# Minibinder design against a Tremellomycetes RidA family protein

The target is a RidA family protein from Tremellomycetes.

Target sequence: MLFNFGLLATLAALASASPLSSTSSSLAERNSDITRLGSVGKTLSGGTSFGNLVFVSGQVPVVNNTVVPGGIKNETAVCIEKVAAVLKEAGTDWSRVLKVTVLMQDINDFANMNEVYNAMIPDPKPARSAFEVGNLPVAGISVEIEAIAAL

Starting binder sequence: GELFKKSEQQIITPKSIEEFDKAVEEAKKEGFKIRFDDASPDKLVVLFEDPEGIIRVIFVIPPEDIEEYRKKYPDYEYIGPQ

Predicted structure:
């Protein structure tokens, strides 16, 4: 089969004949490609995904409506497990996490938080911001952890 | 044993699966909850939570040993507190 396309004019003709697009989609149809993860509450979902990205809401160290005992080390471990649970529901895991944000009530907990974080999270470590906040949204917690992952 | 006497959380890489097996048996006798956190294909940690809800021991399984642990402990539920 001979393709004599030494004619850049063929590309120009195709450009000039571009079809009109009349396709539109409703907001409800576009939103069908957003997946909700974990519990879907009044204020937030446990996580969401779109395309190849997963967004895990900040996990707090609360189990059965009670702040877990044991301070920053137990709280960090629980937060990391809860993030892992949302990731698993999405079909991914901690090795595919791109960015972590660690919110602390007290920056003096940084070393103890890191000890647990480094033990539980696979290498190579994800990108991270870790910092102290004015207040966390649940009274009595020391840490909250959110993540963004790839599928 | 000695693993459960301290109030501080310990992070331990077991020297052998036999050493870990002993910890599991003692944990069950003392009413601990044991959770396998299968963080990735190359990262397995095992959390030993006492009856008060405090994770007392975090076992970090050597990457080369993970498959042996998965084979020996296939019935544990993996990931996350309720």
């Amino acid at each position: 089969m001979l393709f004599n396309f030494g004619l850049l004019a063929t590309l120009a003709a195709l450009a000039s004949a571009s079809p009109l697009s009349s396709t539109s989609s409703s907001l409800a149809e576009r939103n069908s490609d957003i997946t909700r993860l974990g519990s879907v509450g009044k204020t937030l979902s446990g996580g969401t995904s779109f395309g190849n990205l997963v967004f895990v809401s900040g996990q707090v160290p609360v189990v059965n409506n009670t702040v877990v005992p044991g301070g920053i080390k137990n709280e960090t471990a629980v937060c990391i497990e809860k993030v892992a649970a949302v990731l698993k529901e999405a079909g991914t895991d901690w090795s595919r996490v791109l960015k972590v944000t660690v919110l602390m009530q007290d920056i003096n907990d940084f070393a103890n938080m890191n000890e647990v974080y480094n033990a539980m999270i696979p290498d190579p470590k994800p990108a991270r911001s870790a910092f102290e906040v004015g207040n966390l949204p649940v009274a009595g917690i020391s840490v909250e952890i959110e993540a963004i992952a790839a599928l | 044993g000695e693993l459960f006497k301290k109030s501080e959380q310990q992070i331990i890489t077991p020297k052998s699966i036999e050493e870990f097996d002993k910890a599991v048996e003692e944990a069950k006798k003392e009413g601990f909850k044991i959770r396998f956190d299968d963080a990735s294909p190359d990262k397995l940690v095992v959390l030993f939570e006492d009856p008060e809800g405090i994770i007392r021991v975090i076992f970090v399984i050597p990457p080369e040993d993970i498959e042996e642990y998965r084979k020996k402990y296939p019935d544990y539920e993996y990931i996350g507190p309720q």

All structures and binding outcomes here are computed predictions, not measurements.

## Trial 1: A39P

Binder loop residue A39 forms a backbone hydrogen bond with the backbone of target W94. A39P has essentially no predicted effect on binding relative to the parent, the best design so far. Proline keeps the bond and adds packing against target W94 and P122, but these contacts bring no clear gain here. The edit is not kept.

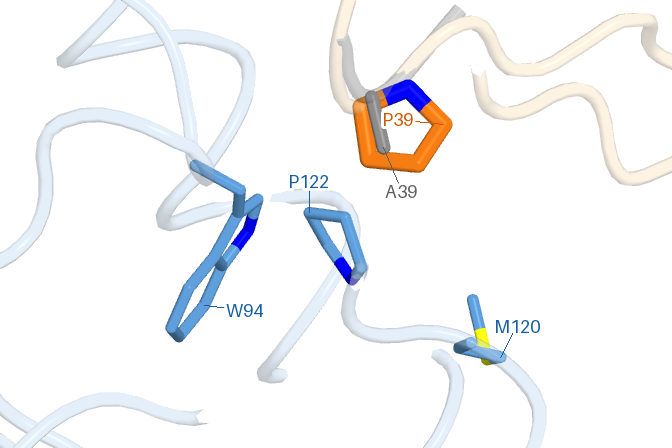
A39P near target W94, M120 and P122, with the old side chain in gray, the new one in orange and target residues in blue. These views use one predicted model apiece and draw its polar contacts as dashes; the text goes by what most predictions agree on, which may be fewer bonds.

## Trial 2: K43I and E52F

Binder loop residue K43 hydrogen-bonds to the backbone of target A119 and lies against M120, I121 and P122. Binder E52, in another loop, grazes target P69. A note on this pair: predicted binding goes down sharply. No reliable pose emerges, and the parent stays. Isoleucine cannot make lysine's side-chain hydrogen bond, a possible cause, though E52F may also contribute.

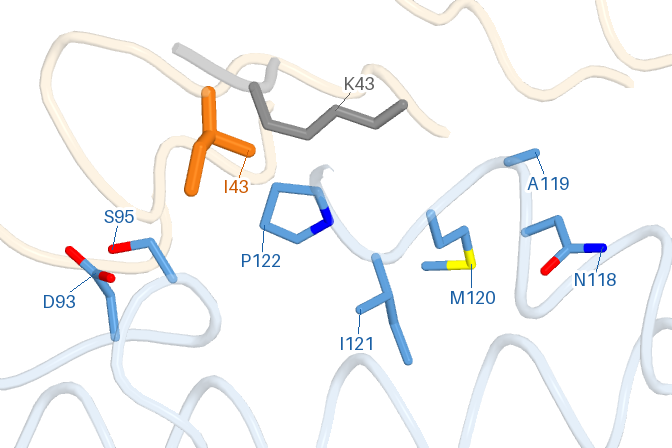
K43I beside target A119, M120, I121 and P122.

## Trial 3: K43Y and I58M

Binder K43 reaches the backbone of target A119, while binder I58, on strand 4, rests against target M120. The verdict on K43Y with I58M is greatly reduced predicted binding, and both are dropped. The binder cannot be placed with confidence. A rigid ring may be a poor substitute for flexible lysine, but the two edits cannot be separated.

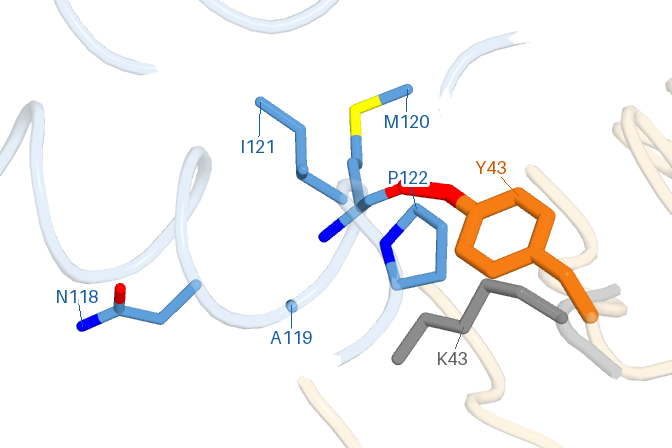
K43Y beside target residues N118 through P122.

## Trial 4: S40D

Binder S40 sits in a loop against target S95 and P122. With S40D, the binder's modelled hold on the target loosens greatly, so serine stays. There is no trustworthy pose to inspect. A larger, negatively charged side chain may fit poorly here, especially with target D93 nearby.

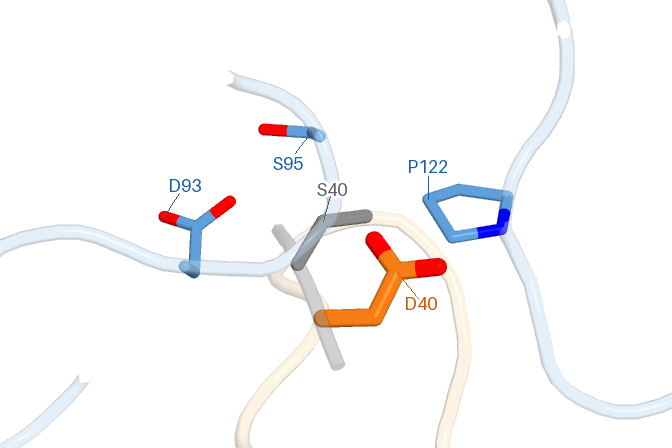
S40D near target D93, S95 and P122.

## Trial 5: I79Y

Binder I79, in the C-terminal loop, only brushes target E81. The I79Y variant has increased predicted affinity and becomes the parent. Tyrosine packs against target A85, while binder S40 loses its contact with target P122, and binder K43 its contact with target I121. The longer aromatic side chain probably covers surface that isoleucine cannot reach.

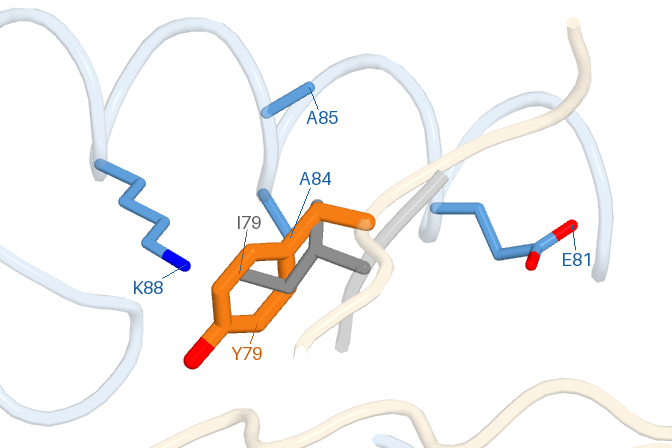
I79Y near target E81, A84, A85 and K88.

## Trial 6: E49Q and I58Y

Binder E49, on strand 3, has no lasting target contact, and binder I58 touches target M120. Here's what the pair does to this binder: it lowers predicted affinity. Neither edit is kept.

Y58 hydrogen-bonds to the backbone of target K73 and packs against A77, V116 and M120, while Q49 stays off the target. Binder Q9 gains a bond to the backbone of target G70, but binder V60 loses target A119, and binder D37 comes close to the like-charged target E81. That repulsion, or the loss of E49's charge, may outweigh the new contacts.

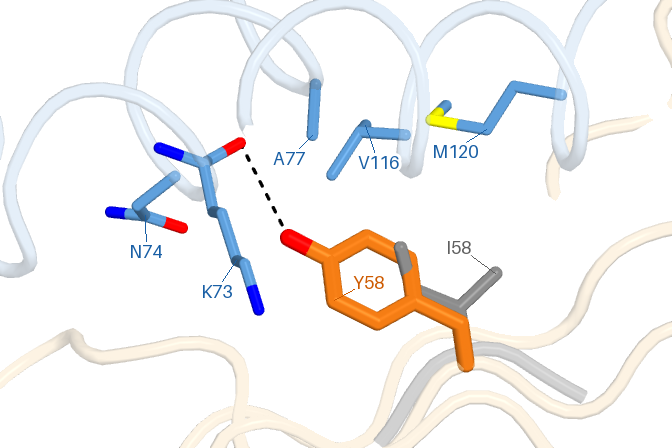
I58Y among target K73, N74, A77, V116 and M120.

## Trial 7: K43T

In the parent, binder K43 bonds to the backbone of target A119 and packs against M120 and P122. K43T is predicted to be strongly unfavorable for binding and is discarded. Threonine retains only the P122 contact. This single edit suggests that the position needs enough length to cross M120 and donate a hydrogen bond to the target backbone.

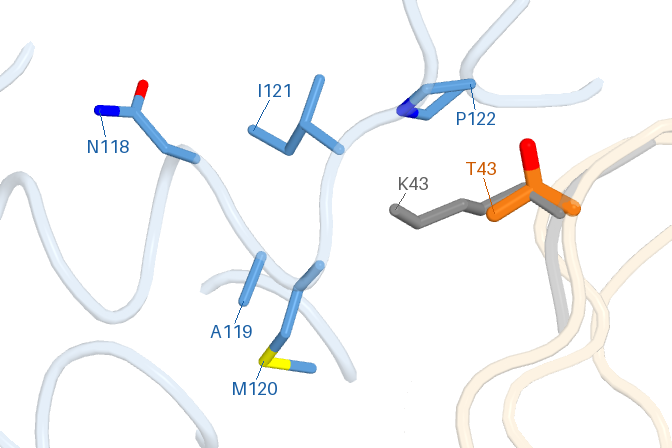
K43T beside target residues N118 through P122.

## Trial 8: K43D and I55S

Binder K43 bonds to target A119. Binder loop residue I55 lies against target N74 and hydrogen-bonds to it through its own backbone. A note on these edits: computed binding falls steeply. No dependable pose is found, and the parent stands. Aspartate is short and cannot donate a bond to a backbone carbonyl, while serine offers less packing surface, so either edit could be responsible.

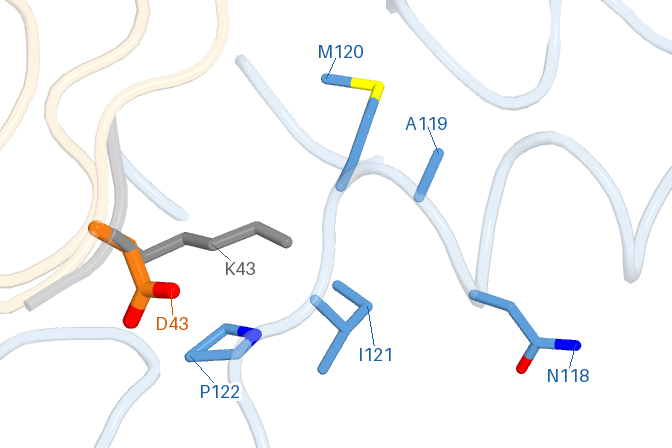
K43D beside target residues N118 through P122.

## Trial 9: R35A and Q82S

Binder R35, on strand 2, forms a salt bridge with target E81, and the binder's terminal Q82 skims target V63 and N64. The verdict on R35A with Q82S is much weaker predicted binding, and both are dropped.

Neither new residue holds a steady contact. Binder A39 loses its bond and packing with target W94, binder I55 loses its packing with target N74, and binder D37 sits near target E81. Losing the salt bridge probably leaves these two acids uncompensated, although R35A is not tested alone.

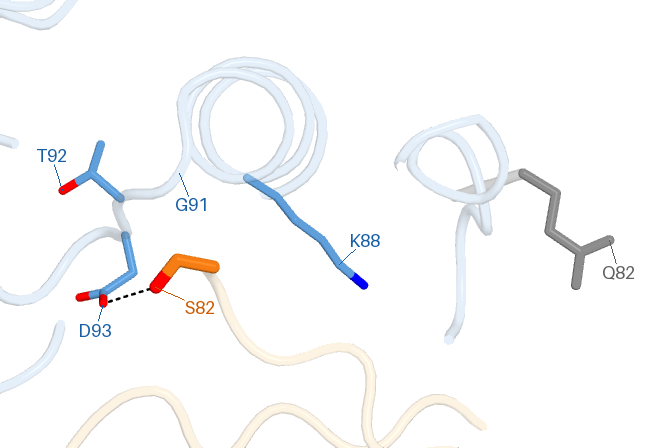
Q82S near target K88, G91, T92 and D93, with the old binder overlaid on the new pose.

## Trial 10: D37F and A39P

Binder D37, on strand 2, makes only glancing contact with target E81, A84 and M120. Binder A39 bonds to and rests against target W94. With D37F and A39P, the predicted hold on the target tightens, and both enter the parent.

F37 packs against target I80, E81, A84 and M120. P39 keeps the W94 contacts and adds target P122, which binder S40 also regains. Phenylalanine plausibly helps by covering a largely nonpolar helical patch and removing an acid beside E81. A39P alone is neutral in trial 1, which points to D37F or to the combination.

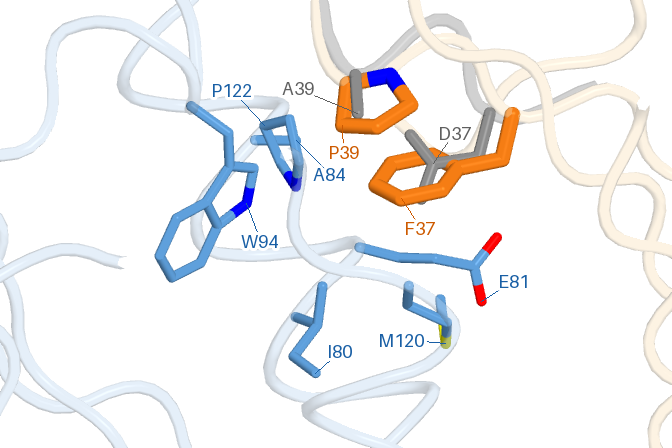
D37F and A39P with target I80, E81, A84, W94, M120 and P122.

## Trial 11: I58Y and P81A

In this parent, binder I58 just grazes target V116, and binder P81, in the C-terminal loop, has no steady contact. Here's what I58Y with P81A does: it raises predicted affinity. Both edits are carried forward.

Y58 bonds to the backbone of target K73 and packs against A77, V116 and M120, while A81 touches target D93. Binder Q9 gains hydrogen bonds with target G70, K73 and N74. Tyrosine seems to suit a nonpolar site with a backbone acceptor at its edge. However, it makes the same contacts in trial 6, so the accompanying edit or the replacement of binder D37 probably matters too.

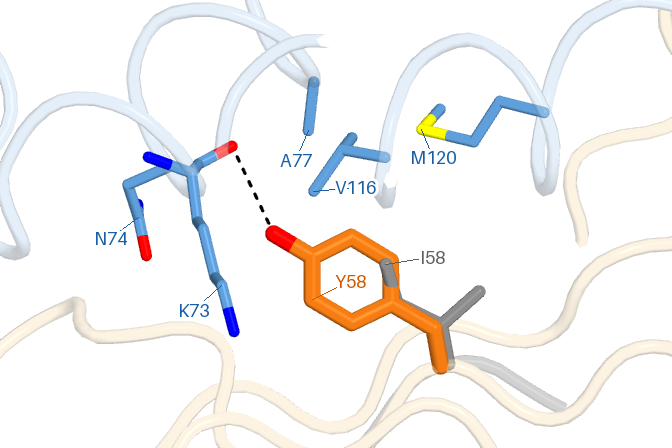
I58Y with target K73, N74, A77, V116 and M120.

## Trial 12: L47A and Q82R

Binder L47, on strand 3, packs against target M120, and binder Q82 now rests on target G91. The variant has decreased predicted affinity relative to the parent and is set aside. A47 has no steady contact, R82 merely brushes target K88, and binder Q9 and I55 lose their bonds to target N74. Reduced nonpolar cover over M120 is a likely cause, though Q82R may share the blame.

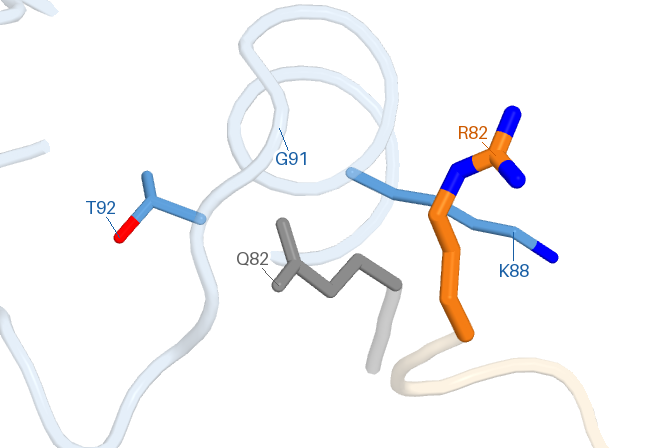
Q82R near target K88, G91 and T92.

## Trial 13: K43R

Binder K43 bonds to the backbone of target A119, packs against M120 and P122, and lies near the like-charged K125. K43R has no clear effect on predicted binding, so lysine stays.

Arginine bonds to the backbones of target N118, A119 and I121 and forms a salt bridge with D123. It keeps P122 and remains near K125, but no longer packs against M120. A long, positive donor seems sufficient, with the extra polar bonds perhaps offset by lost packing and the cost of shedding water.

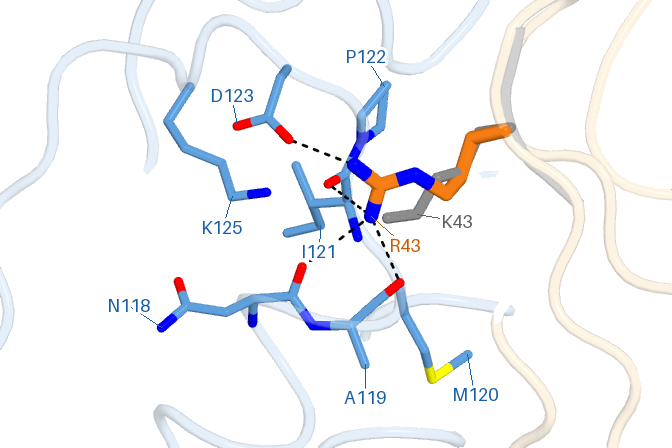
K43R with target N118 through D123, and K125.

## Trial 14: I11N and I55H

Binder I11, on strand 1, packs against target E115 and A119, and binder I55 both touches and bonds to target N74. A note on this pair: expected binding goes far down, and neither edit is kept.

N11 hardly reaches its former partners. H55 keeps the backbone bond and adds a bond to target E81, but gives up the packing against N74. Binder Q9 loses its bonds to target G70, K73 and N74. Nonpolar packing at one or both positions may steady this edge of the interface.

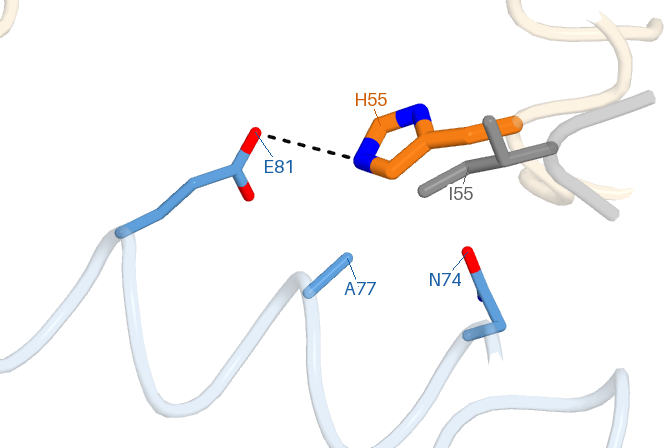
I55H near target N74, A77 and E81.

## Trial 15: Q9I and Y58I

Binder loop residue Q9 hydrogen-bonds with target G70, K73 and N74 and lies against K73. Binder Y58 bonds to target K73 and covers A77, V116 and M120. The verdict on Q9I with Y58I is reduced predicted binding, so the parent stands.

I9 keeps only the K73 packing, and I58 scarcely meets V116 and M120. Binder G53 loses its bond to target N74, and binder I54 its contact with target G70. A new salt bridge from binder E8 to target K73 and a bond from binder G80 to target K88 apparently do not compensate. Both edits remove hydrogen bonds, so neither can be singled out.

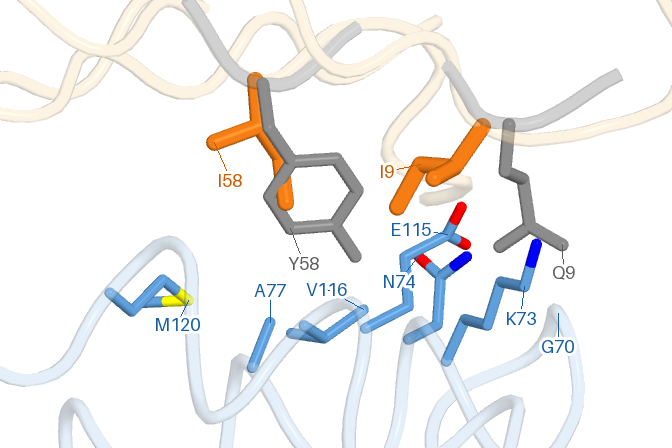
Q9I and Y58I with target G70, K73, N74, A77, V116 and M120.

## Trial 16: P41H and Q82N

Binder loop residue P41 lightly touches target D93, and binder Q82 rests on target G91. With P41H and Q82N, the modelled hold is about the same, and the parent is retained. H41 still only grazes D93, while N82 packs against target K88 and G91. Binder K43 gains target I121, and binder Q9 loses its bond to target N74. These small changes may be unimportant or may cancel out.

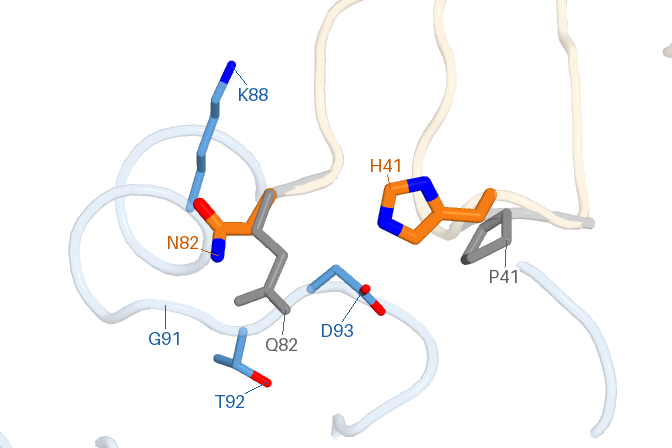
P41H and Q82N near target K88, G91, T92 and D93.

## Trial 17: P39A

Binder P39 shares a backbone hydrogen bond with target W94 and packs against W94 and P122. Here's what P39A does to this binder: it lowers predicted affinity, so proline stays.

Alanine keeps the bond but loses the packing. Binder K43 gains target I121, and binder Q9 loses its bond to target N74. Proline probably contributes through packing and a stiffer loop. Its neutral result in trial 1 suggests that the benefit depends on later edits, perhaps the nearby binder F37.

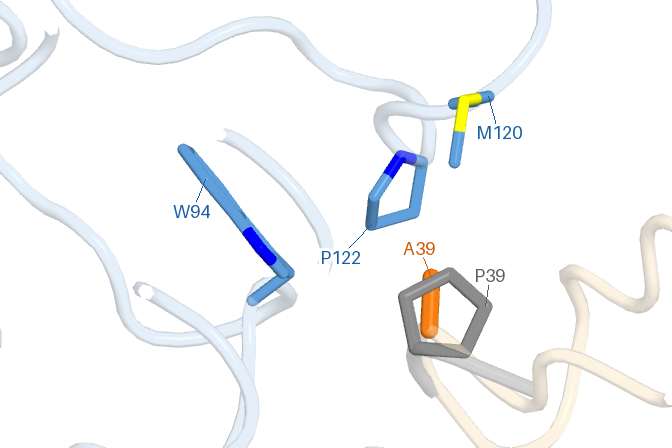
P39A near target W94, M120 and P122.

## Final design

The best design is the one from trial 11. It carries D37F, A39P, I58Y, I79Y and P81A, has a confidently modelled interface, and is predicted to bind far better than the start.

Final binder sequence: GELFKKSEQQIITPKSIEEFDKAVEEAKKEGFKIRFFDPSPDKLVVLFEDPEGIIRVYFVIPPEDIEEYRKKYPDYEYYGAQ

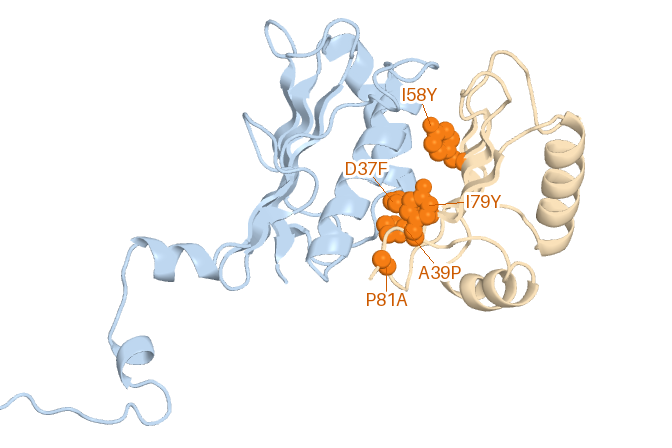
The final complex, with the target in pale blue, the binder in pale orange and side chains that differ from the start as orange spheres.

## What this target wants from a binder

The predictions favor nonpolar cover over the target's helices around M120, supplied by binder F37, V45, L47 and Y58, with binder I11 and V60 against target A119. Aromatic residues feature in every gain, at binder positions 37, 58 and 79. Only I79Y is tested alone, and it has no steady target contact in the final model.

Around this center, the favored designs keep a long, positive donor at binder position 43, lysine or arginine, for the backbone of target A119. They also keep binder R35 paired with target E81, binder Q9 and the 53–55 loop engaged around target G70 and N74, and proline at binder position 39 against target W94 and P122.

The predictions argue against threonine at binder position 43 and aspartate at 40. Paired edits suggest, less firmly, avoiding nonpolar, aromatic or acidic residues at 43, an acid at 37, alanine at 35 or 47, and polar replacements for I11 or I55. Extra contacts alone do not guarantee better predicted binding.